User: The target is CpaF, a Flp pilus assembly ATPase from an unclassified Microbacterium, possibly just one domain of it, and the binder is a nanobody.

Target: MMMSVDVPDPDVDAGQVIVSLTVFSADPIDQLASFGTERAAGESEHRYSLGTITFDQPDWNARIDQLESALDTLLDFLDPLPEAVLHAEGTVVRIFMTLPRGAETISARLVRRLANLNVTLWIDT

Starting nanobody: QVQLAESGGGLVQAGGSLRLSCAASGRTDDILAMGWFRQAPGKERDFVAGIRLSDGSTYYADSVKGRFTITRDNYKNTLYLQMDSLKPEDTAVYYCKGTVWDYSSGRGYRVWGQGTLVTVSS

Predicted complex (target, then binder):
């Protein structure tokens, strides 16, 4: 298990969910220049933090729907990016997720959307 | 709920300027981002410009960068698109979009305005 830099509050068993969308790129991305994100010292890539959604839902059935809605909402921040940018060598589009212990569901529709946008998932429980 | 209403469309000659407005009403504090999209006849709806409301970061489609400017007025809850150096290929119906996360219900949704027509003549 790899640690995320956005590691959440340790009370994940209480139903807390944190999801964030980050783009990493070897070269600057002009469409994201105003986000003010620059290459961190000692890193070989640029990092753009596009958005974060946090919610607390201890009911597993309701959390399935809320997680899907949160992911769909975050993915809208990719609207300005051309497909060529999303798929470029040296570009990584990633959703970081901190989830409560146990099982979560991601629908086939959302999996297809993630794949079409070339999005990877980093999941921390 | 959030509602959006566009205004400011019209007919303009190439090289001219136009300013579009999008008034937001309702639960406007729930809006995460706003933006402009356009749809030319026979084409799909394309992204034009957007703004992240948390910090005011703006982003633009390559085809409009340097010619269009997106701004907002927080007191009036109004999004603007200043369009300069207009070209015939900018002719389209322009739509305002809001991306909303309702923290009380834990659900996201999109809201669209009705659209406003911009025609740029040669």
């Amino acid at each position: 298990m790899m640690m995320s830099v956005d590691v959440p509050d340790p009370d994940v068993d209480a139903g807390q969910v944190i999801v964030s969308l980050t783009v990493f790129s070897a070269d600057p991305i002009d469409q994201l220049a105003s986000f003010g994100t620059e290459r961190a010292a000692g890193e070989s890539e640029h990092r753009y933090s596009l958005g974060t959604i946090t919610f607390d839902q201890p009911d597993w059935n309701a959390r399935i729907d809320q997680l899907e809605s949160a992911l769909d909402t975050l993915l809208d921040f990719l609207d300005p990016l051309p497909e060529a940018v999303l798929h470029a060598e040296g570009t990584v589009v990633r959703i970081f997720m901190t989830l409560p212990r146990g099982a979560e569901t991601i629908s086939a529709r959302l999996v297809r959307r993630l794949a079409n946008l070339n999005v990877t998932l980093w999941i921390d429980t | 709920q959030v509602q959006l209403a566009e205004s400011g469309g019209g007919l303009v000659q190439a090289g001219g300027s136009l300013r579009l407005s999008c008034a937001a009403s309702g639960r406007t504090d729930d809006i995460l981002a706003m933006g402009w999209f356009r749809q030319a006849p026979g084409k799909e709806r394309d992204f034009v410009a957007g703004i992240r409301l948390s910090d005011g970061s703006t982003y633009y489609a390559d085809s409009v960068k340097g010619r269009f400017t997106i701004t907002r007025d927080n007191y009036k809850n109004t999004l603007y698109l200043q369009m300069d150096s207009l070209k015939p290929e900018d002719t389209a119906v322009y739509y305002c979009k809001g991306t909303v996360w309702d923290y009380s219900s834990g659900r996201g949704y999109r809201v669209w305005g009705q659209g406003t027509l911009v025609t740029v003549s040669s």

What is the site like?

Reply: It spans helical residues, including Phe35 and a stretch from Asp65 to Asp79, strand residues between Ser49 and Asp56, and nearby loops. Numbering is sequential along each chain, rather than by an antibody scheme. Every structure and outcome here is a prediction, unsupported by measured affinities. Each step is compared with the reference, the best design so far.

User: What does the swap Arg52Lys do? In the binder's CDR2, Arg52 rests against target Phe35 and Phe77 and hydrogen-bonds to the backbone of Ser49 and Leu50.

Reply: Predicted affinity decreases sharply, and no reliable pose emerges. Lysine keeps the charge but probably cannot replace the flat guanidinium group, which can lie against rings while donating hydrogen bonds.

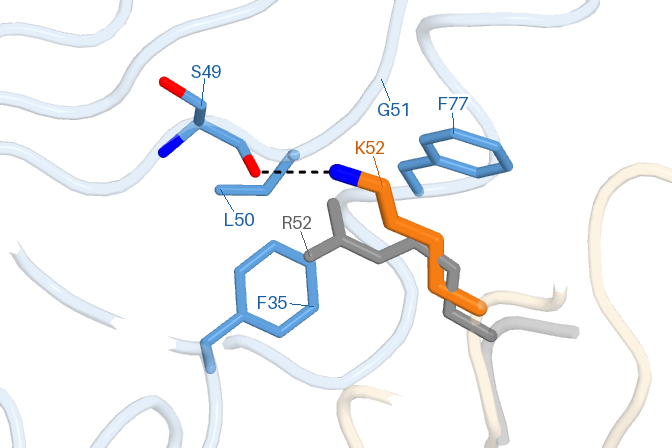
Arg52Lys near target Phe35, Ser49, Leu50 and Phe77, with the old side chain gray, the new one orange and target residues blue. Throughout, dashed lines are the polar contacts of just the one model drawn; the text goes by what most predictions agree on, which may be fewer bonds.

User: And Arg110Tyr in CDR3? The arginine forms a salt bridge with target Asp76, close to the like charge of target Arg113.

Reply: The modelled interface deteriorates badly, leaving the nanobody's placement uncertain. Losing the salt bridge likely outweighs any relief from repulsion.

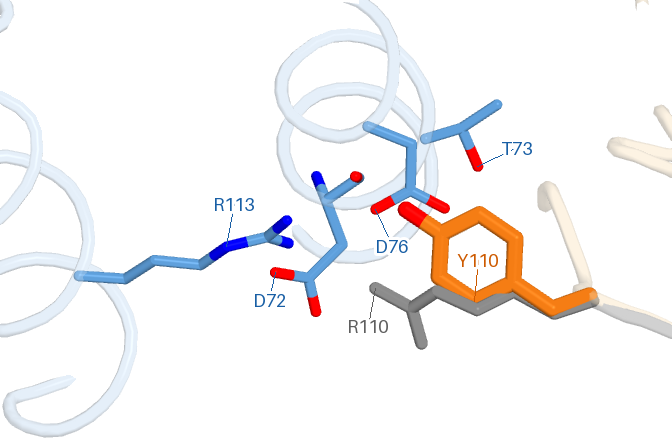
Arg110Tyr overlaid on the earlier pose, by target Asp76 and Arg113.

User: Trp101, also in CDR3, lies against target Ile53, Phe55, Ser69 and Ala70. What about Trp101Phe?

Reply: It is predicted to be strongly deleterious, with no dependable complex. A smaller ring probably underfills this patch between strand and helix.

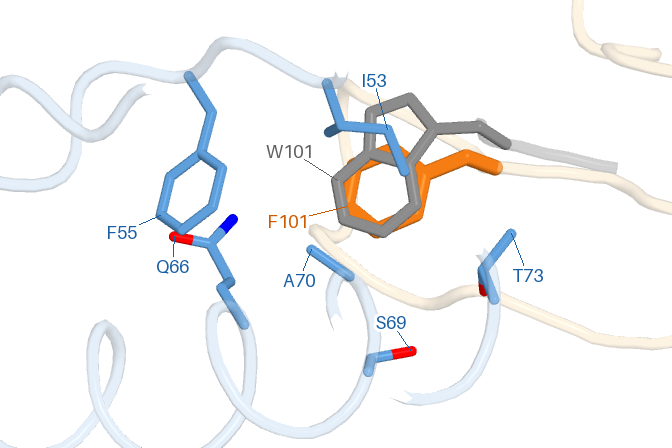
Trp101Phe among target Ile53, Phe55, Ser69 and Ala70.

User: Tyr59, in CDR2, touches target Phe35 and Pro80. How does Tyr59Arg fare?

Reply: That swap is predicted to impair binding severely, and the pose becomes doubtful. A long, charged side chain may be hard to accommodate beside those nonpolar residues.

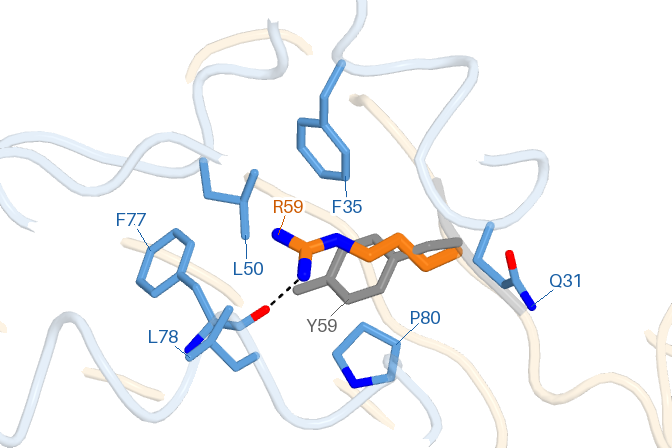
Tyr59Arg beside target Phe35 and Pro80.

User: What if Arg110, the partner of target Asp76, is changed by Arg110Lys?

Reply: Predicted affinity increases, and this becomes the reference. Lysine keeps the packing and salt bridge with Asp76 and remains near Arg113. Together with the tyrosine result, this suggests that positive charge matters, though the contacts don't explain lysine's advantage.

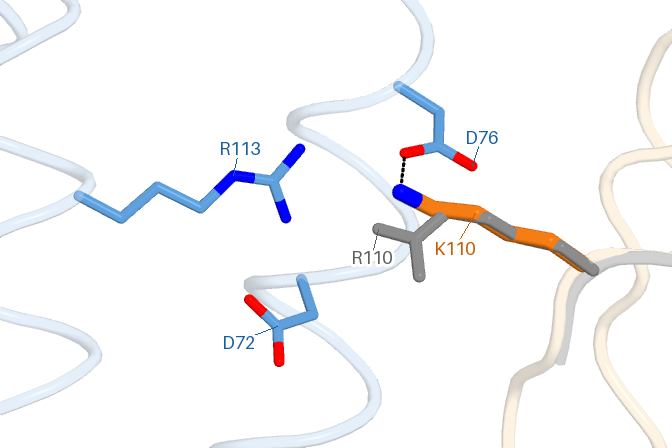
Arg110Lys with target Asp72, Asp76 and Arg113.

User: The backbone of CDR3's Gly108 hydrogen-bonds to target Ser69. What happens with Gly108Thr?

Reply: The swap is predicted to be very harmful, yielding no trustworthy pose. A branched side chain may crowd the helix or disfavor a backbone shape that glycine adopts easily.

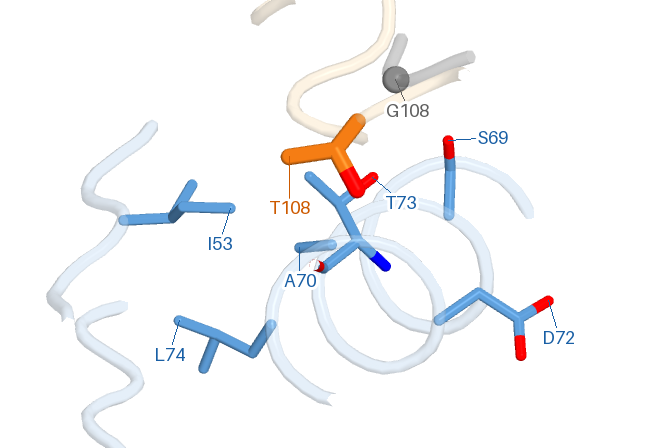
Gly108Thr overlaid on the earlier pose, near target Ser69 and Thr73.

User: In the current reference, Trp101 touches target Thr73 as well as Ile53, Phe55, Ser69 and Ala70. How about Trp101Tyr?

Reply: Predicted affinity falls steeply, and the binder finds no convincing position. A hydroxyl on the smaller ring apparently cannot substitute for the broad indole surface.

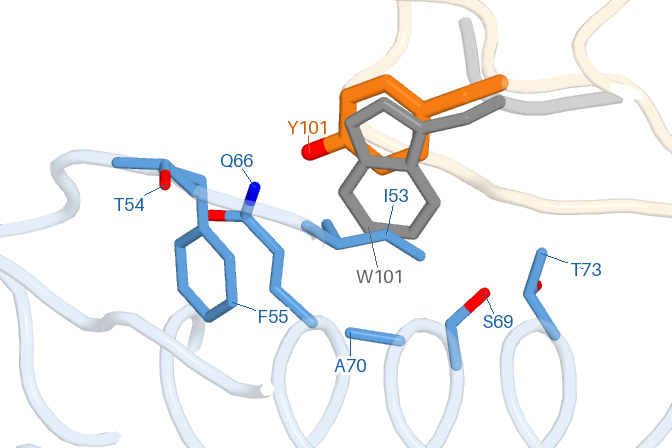
Trp101Tyr overlaid on the earlier pose, among target Ile53, Phe55 and Thr73.

User: Arg52 sits against target Phe35 and Phe77 while bonding to the strand backbone. What does Arg52Phe give?

Reply: A large deterioration of the modelled interface, with no secure pose. Phenylalanine offers a flat face but cannot donate the hydrogen bonds to Ser49 and Leu50, which is probably part of the problem.

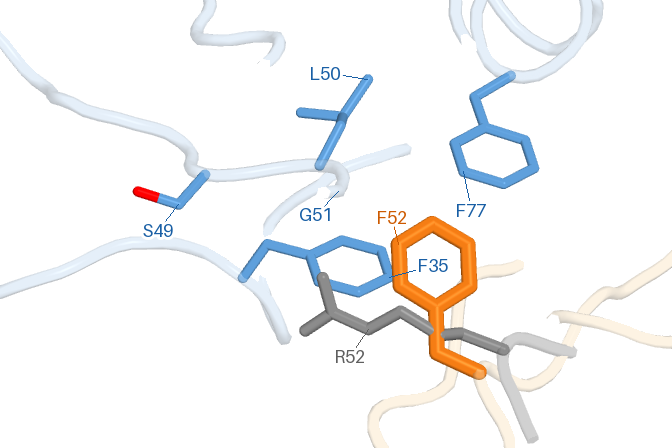
Arg52Phe near target Phe35, Ser49, Leu50 and Phe77.

User: Thr58, in CDR2, hydrogen-bonds through its backbone to target Ser34. What about Thr58Ala?

Reply: This is predicted to be beneficial, and it joins Lys110 in the reference. The backbone bond persists, so threonine's side chain seems dispensable. The contacts themselves give no reason for the gain.

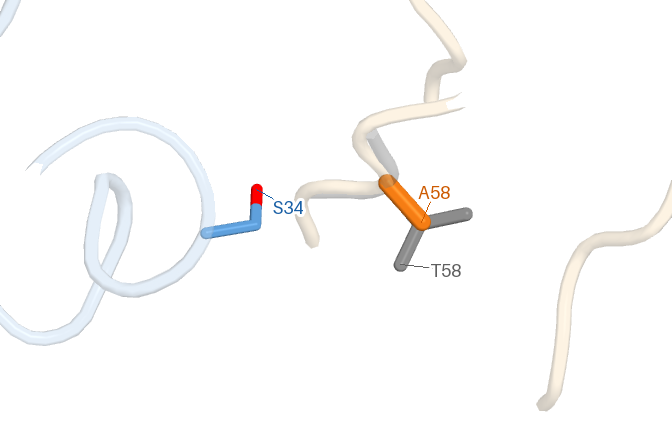
Thr58Ala beside target Ser34.

User: Lys97, at the base of CDR3, forms salt bridges with target Asp76 and Asp79. How does Lys97Leu do?

Reply: It is predicted to be highly deleterious, and the complex cannot be placed reliably. Leucine likely leaves those carboxylates facing a greasy side chain where they had a countercharge.

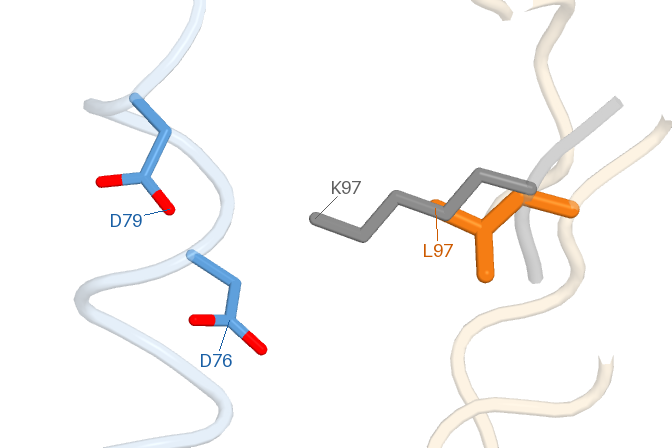
Lys97Leu with target Asp76 and Asp79.

User: And Gly106Arg? This CDR3 glycine makes a backbone hydrogen bond to target Gln66.

Reply: The modelled interface deteriorates greatly. The pose shifts, with Arg106 bonding to the backbone of target Glu89 and touching Val92. Binder Leu32 loses contact with target Phe77, and binder Ser57 stops packing against Ser34 and Phe35. Arginine's length or charge may not suit the original arrangement.

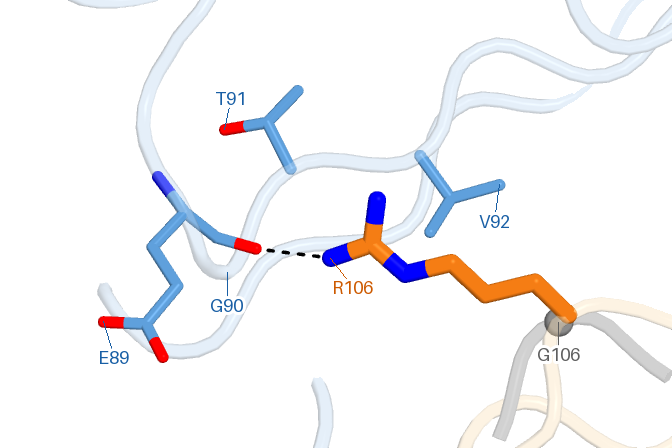
Gly106Arg near target Glu89 and Val92, with the old binder overlaid on the new pose.

User: Ala58 holds the backbone bond to target Ser34. What does Ala58Gln do?

Reply: Predicted affinity decreases, so alanine stays. Glutamine keeps the same bond and adds no contact. Since alanine also outperforms threonine, a small side chain seems preferred, for reasons the contacts don't reveal.

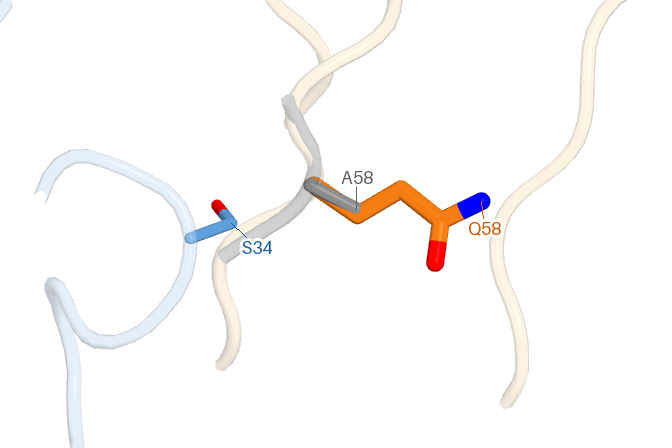
Ala58Gln beside target Ser34.

User: Leu32, in CDR1, nestles against target Ile53 and Phe77. What about Leu32Ala?

Reply: The swap is predicted to impair binding heavily, and no credible pose remains. A methyl group is probably too short to reach across that hydrophobic surface.

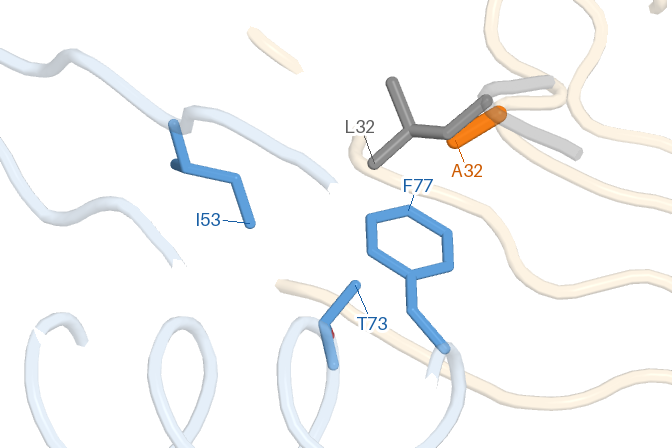
Leu32Ala near target Ile53, Thr73 and Phe77.

User: How about Tyr59Ser, replacing the ring that touches target Phe35 and Pro80?

Reply: The modelled interface improves, and Ser59 enters the reference. Serine still touches Pro80 but gives up Phe35, so the ring appears unnecessary. Given arginine's result, a compact, uncharged residue may fit more comfortably.

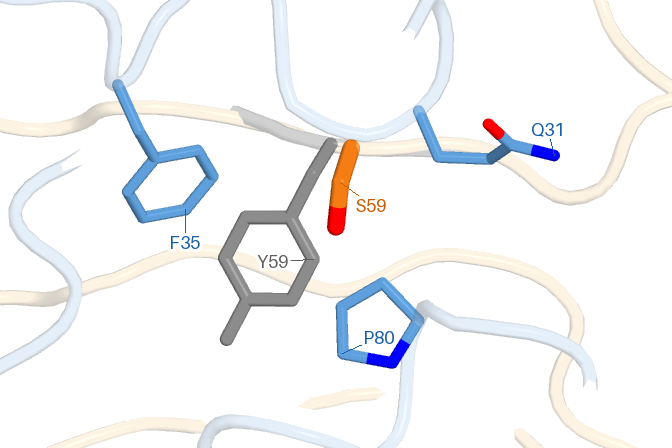
Tyr59Ser with target Gln31, Phe35 and Pro80.

User: What does Trp101Met do where the indole covers target Ile53, Phe55, Ser69, Ala70 and Thr73?

Reply: It is predicted to be very harmful, with the pose again unresolved. Methionine is hydrophobic but slim and flexible. All three replacements point to a need for tryptophan's size and shape.

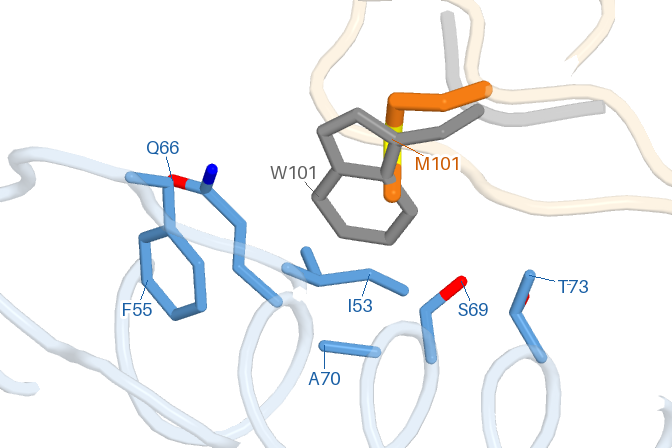
Trp101Met overlaid on the earlier pose, among target Ile53, Phe55 and Thr73.

User: And Arg52Ala, removing the side chain that meets target Phe35, Phe77 and the Ser49 and Leu50 backbone?

Reply: Predicted affinity drops markedly. Alanine retains contact with Phe35 but loses Phe77 and the hydrogen bonds. Along with lysine and phenylalanine, it suggests this position needs arginine's combination of reach, flatness and donors.

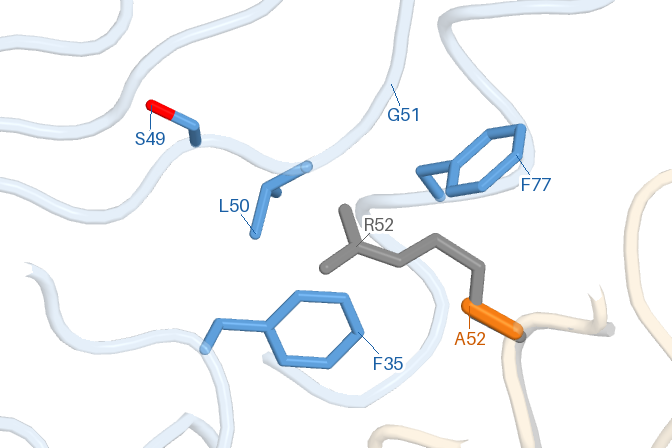
Arg52Ala near target Phe35, Ser49, Leu50 and Phe77.

User: What about Gly106Asn and Arg107Trp together in CDR3? In the current reference, Gly106 only grazes target Gln66, and Arg107 makes faint contact with Asp65 and Ser69.

Reply: The pair is predicted to improve binding and is carried forward. Asn106 packs against Phe55 and Gln66 and hydrogen-bonds to the Asp56 backbone, while Trp107 lies against Asp65 and Ser69. Binder Ala33 loses its contact with target Phe77. Fuller contact along CDR3 plausibly explains the gain, but neither swap can be credited alone.

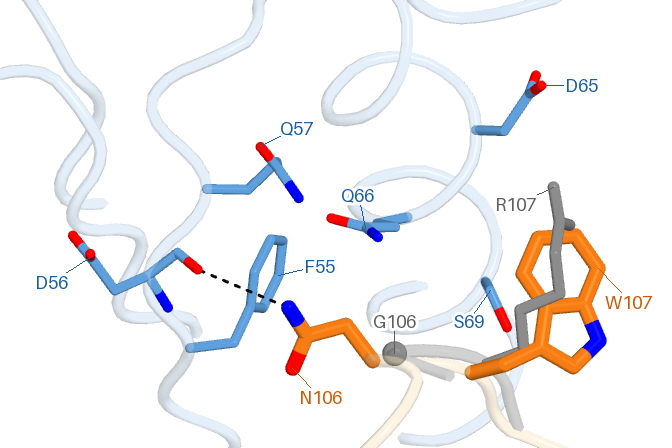
Gly106Asn and Arg107Trp near target Phe55, Asp56, Asp65, Gln66 and Ser69.

User: Which design comes out best overall?

Reply: The one combining Thr58Ala, Tyr59Ser, Gly106Asn, Arg107Trp and Arg110Lys. Its predicted binding is far better than the starting nanobody's, and its interface is modelled with confidence.

Final nanobody: QVQLAESGGGLVQAGGSLRLSCAASGRTDDILAMGWFRQAPGKERDFVAGIRLSDGSASYADSVKGRFTITRDNYKNTLYLQMDSLKPEDTAVYYCKGTVWDYSSNWGYKVWGQGTLVTVSS

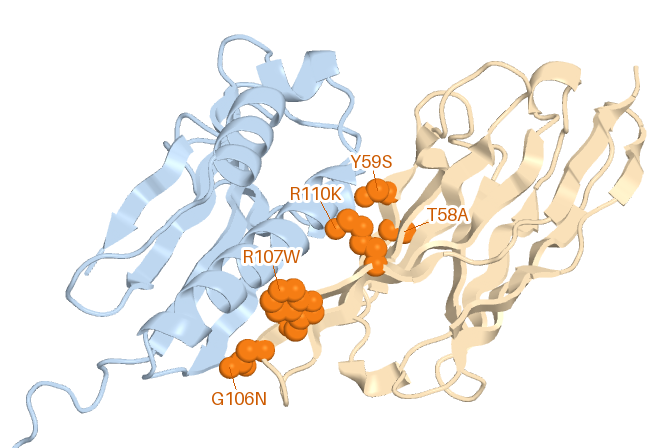
The whole final complex, with the target pale blue, the binder pale orange and side chains that differ from the start as orange spheres.

User: So what does this target want from a binder?

Reply: The predictions favor hydrophobic cover for the target's Ile53, Phe55 and Phe77, supplied by binder Trp101 and Leu32. They favor arginine at binder position 52, lying against target Phe35 and Phe77 and bonding to the strand backbone. Target Asp76 and Asp79 call for positive partners, with lysine at binder position 97 and lysine ahead of arginine at 110.

Elsewhere on the binder, the models prefer small residues: alanine at 58, glycine at 108, and serine at 59, which in the final design also bonds to the backbone of target Gln31. Asn106 and Trp107 are favored as a pair. Framework Phe37 and Phe47 touch target Asp79, but their importance is untested.

The predictions argue against shrinking Leu32 or Trp101, replacing Arg52 even with lysine, removing the charge at 97 or 110, adding bulk at 58 or 108, and placing arginine at 59 or 106.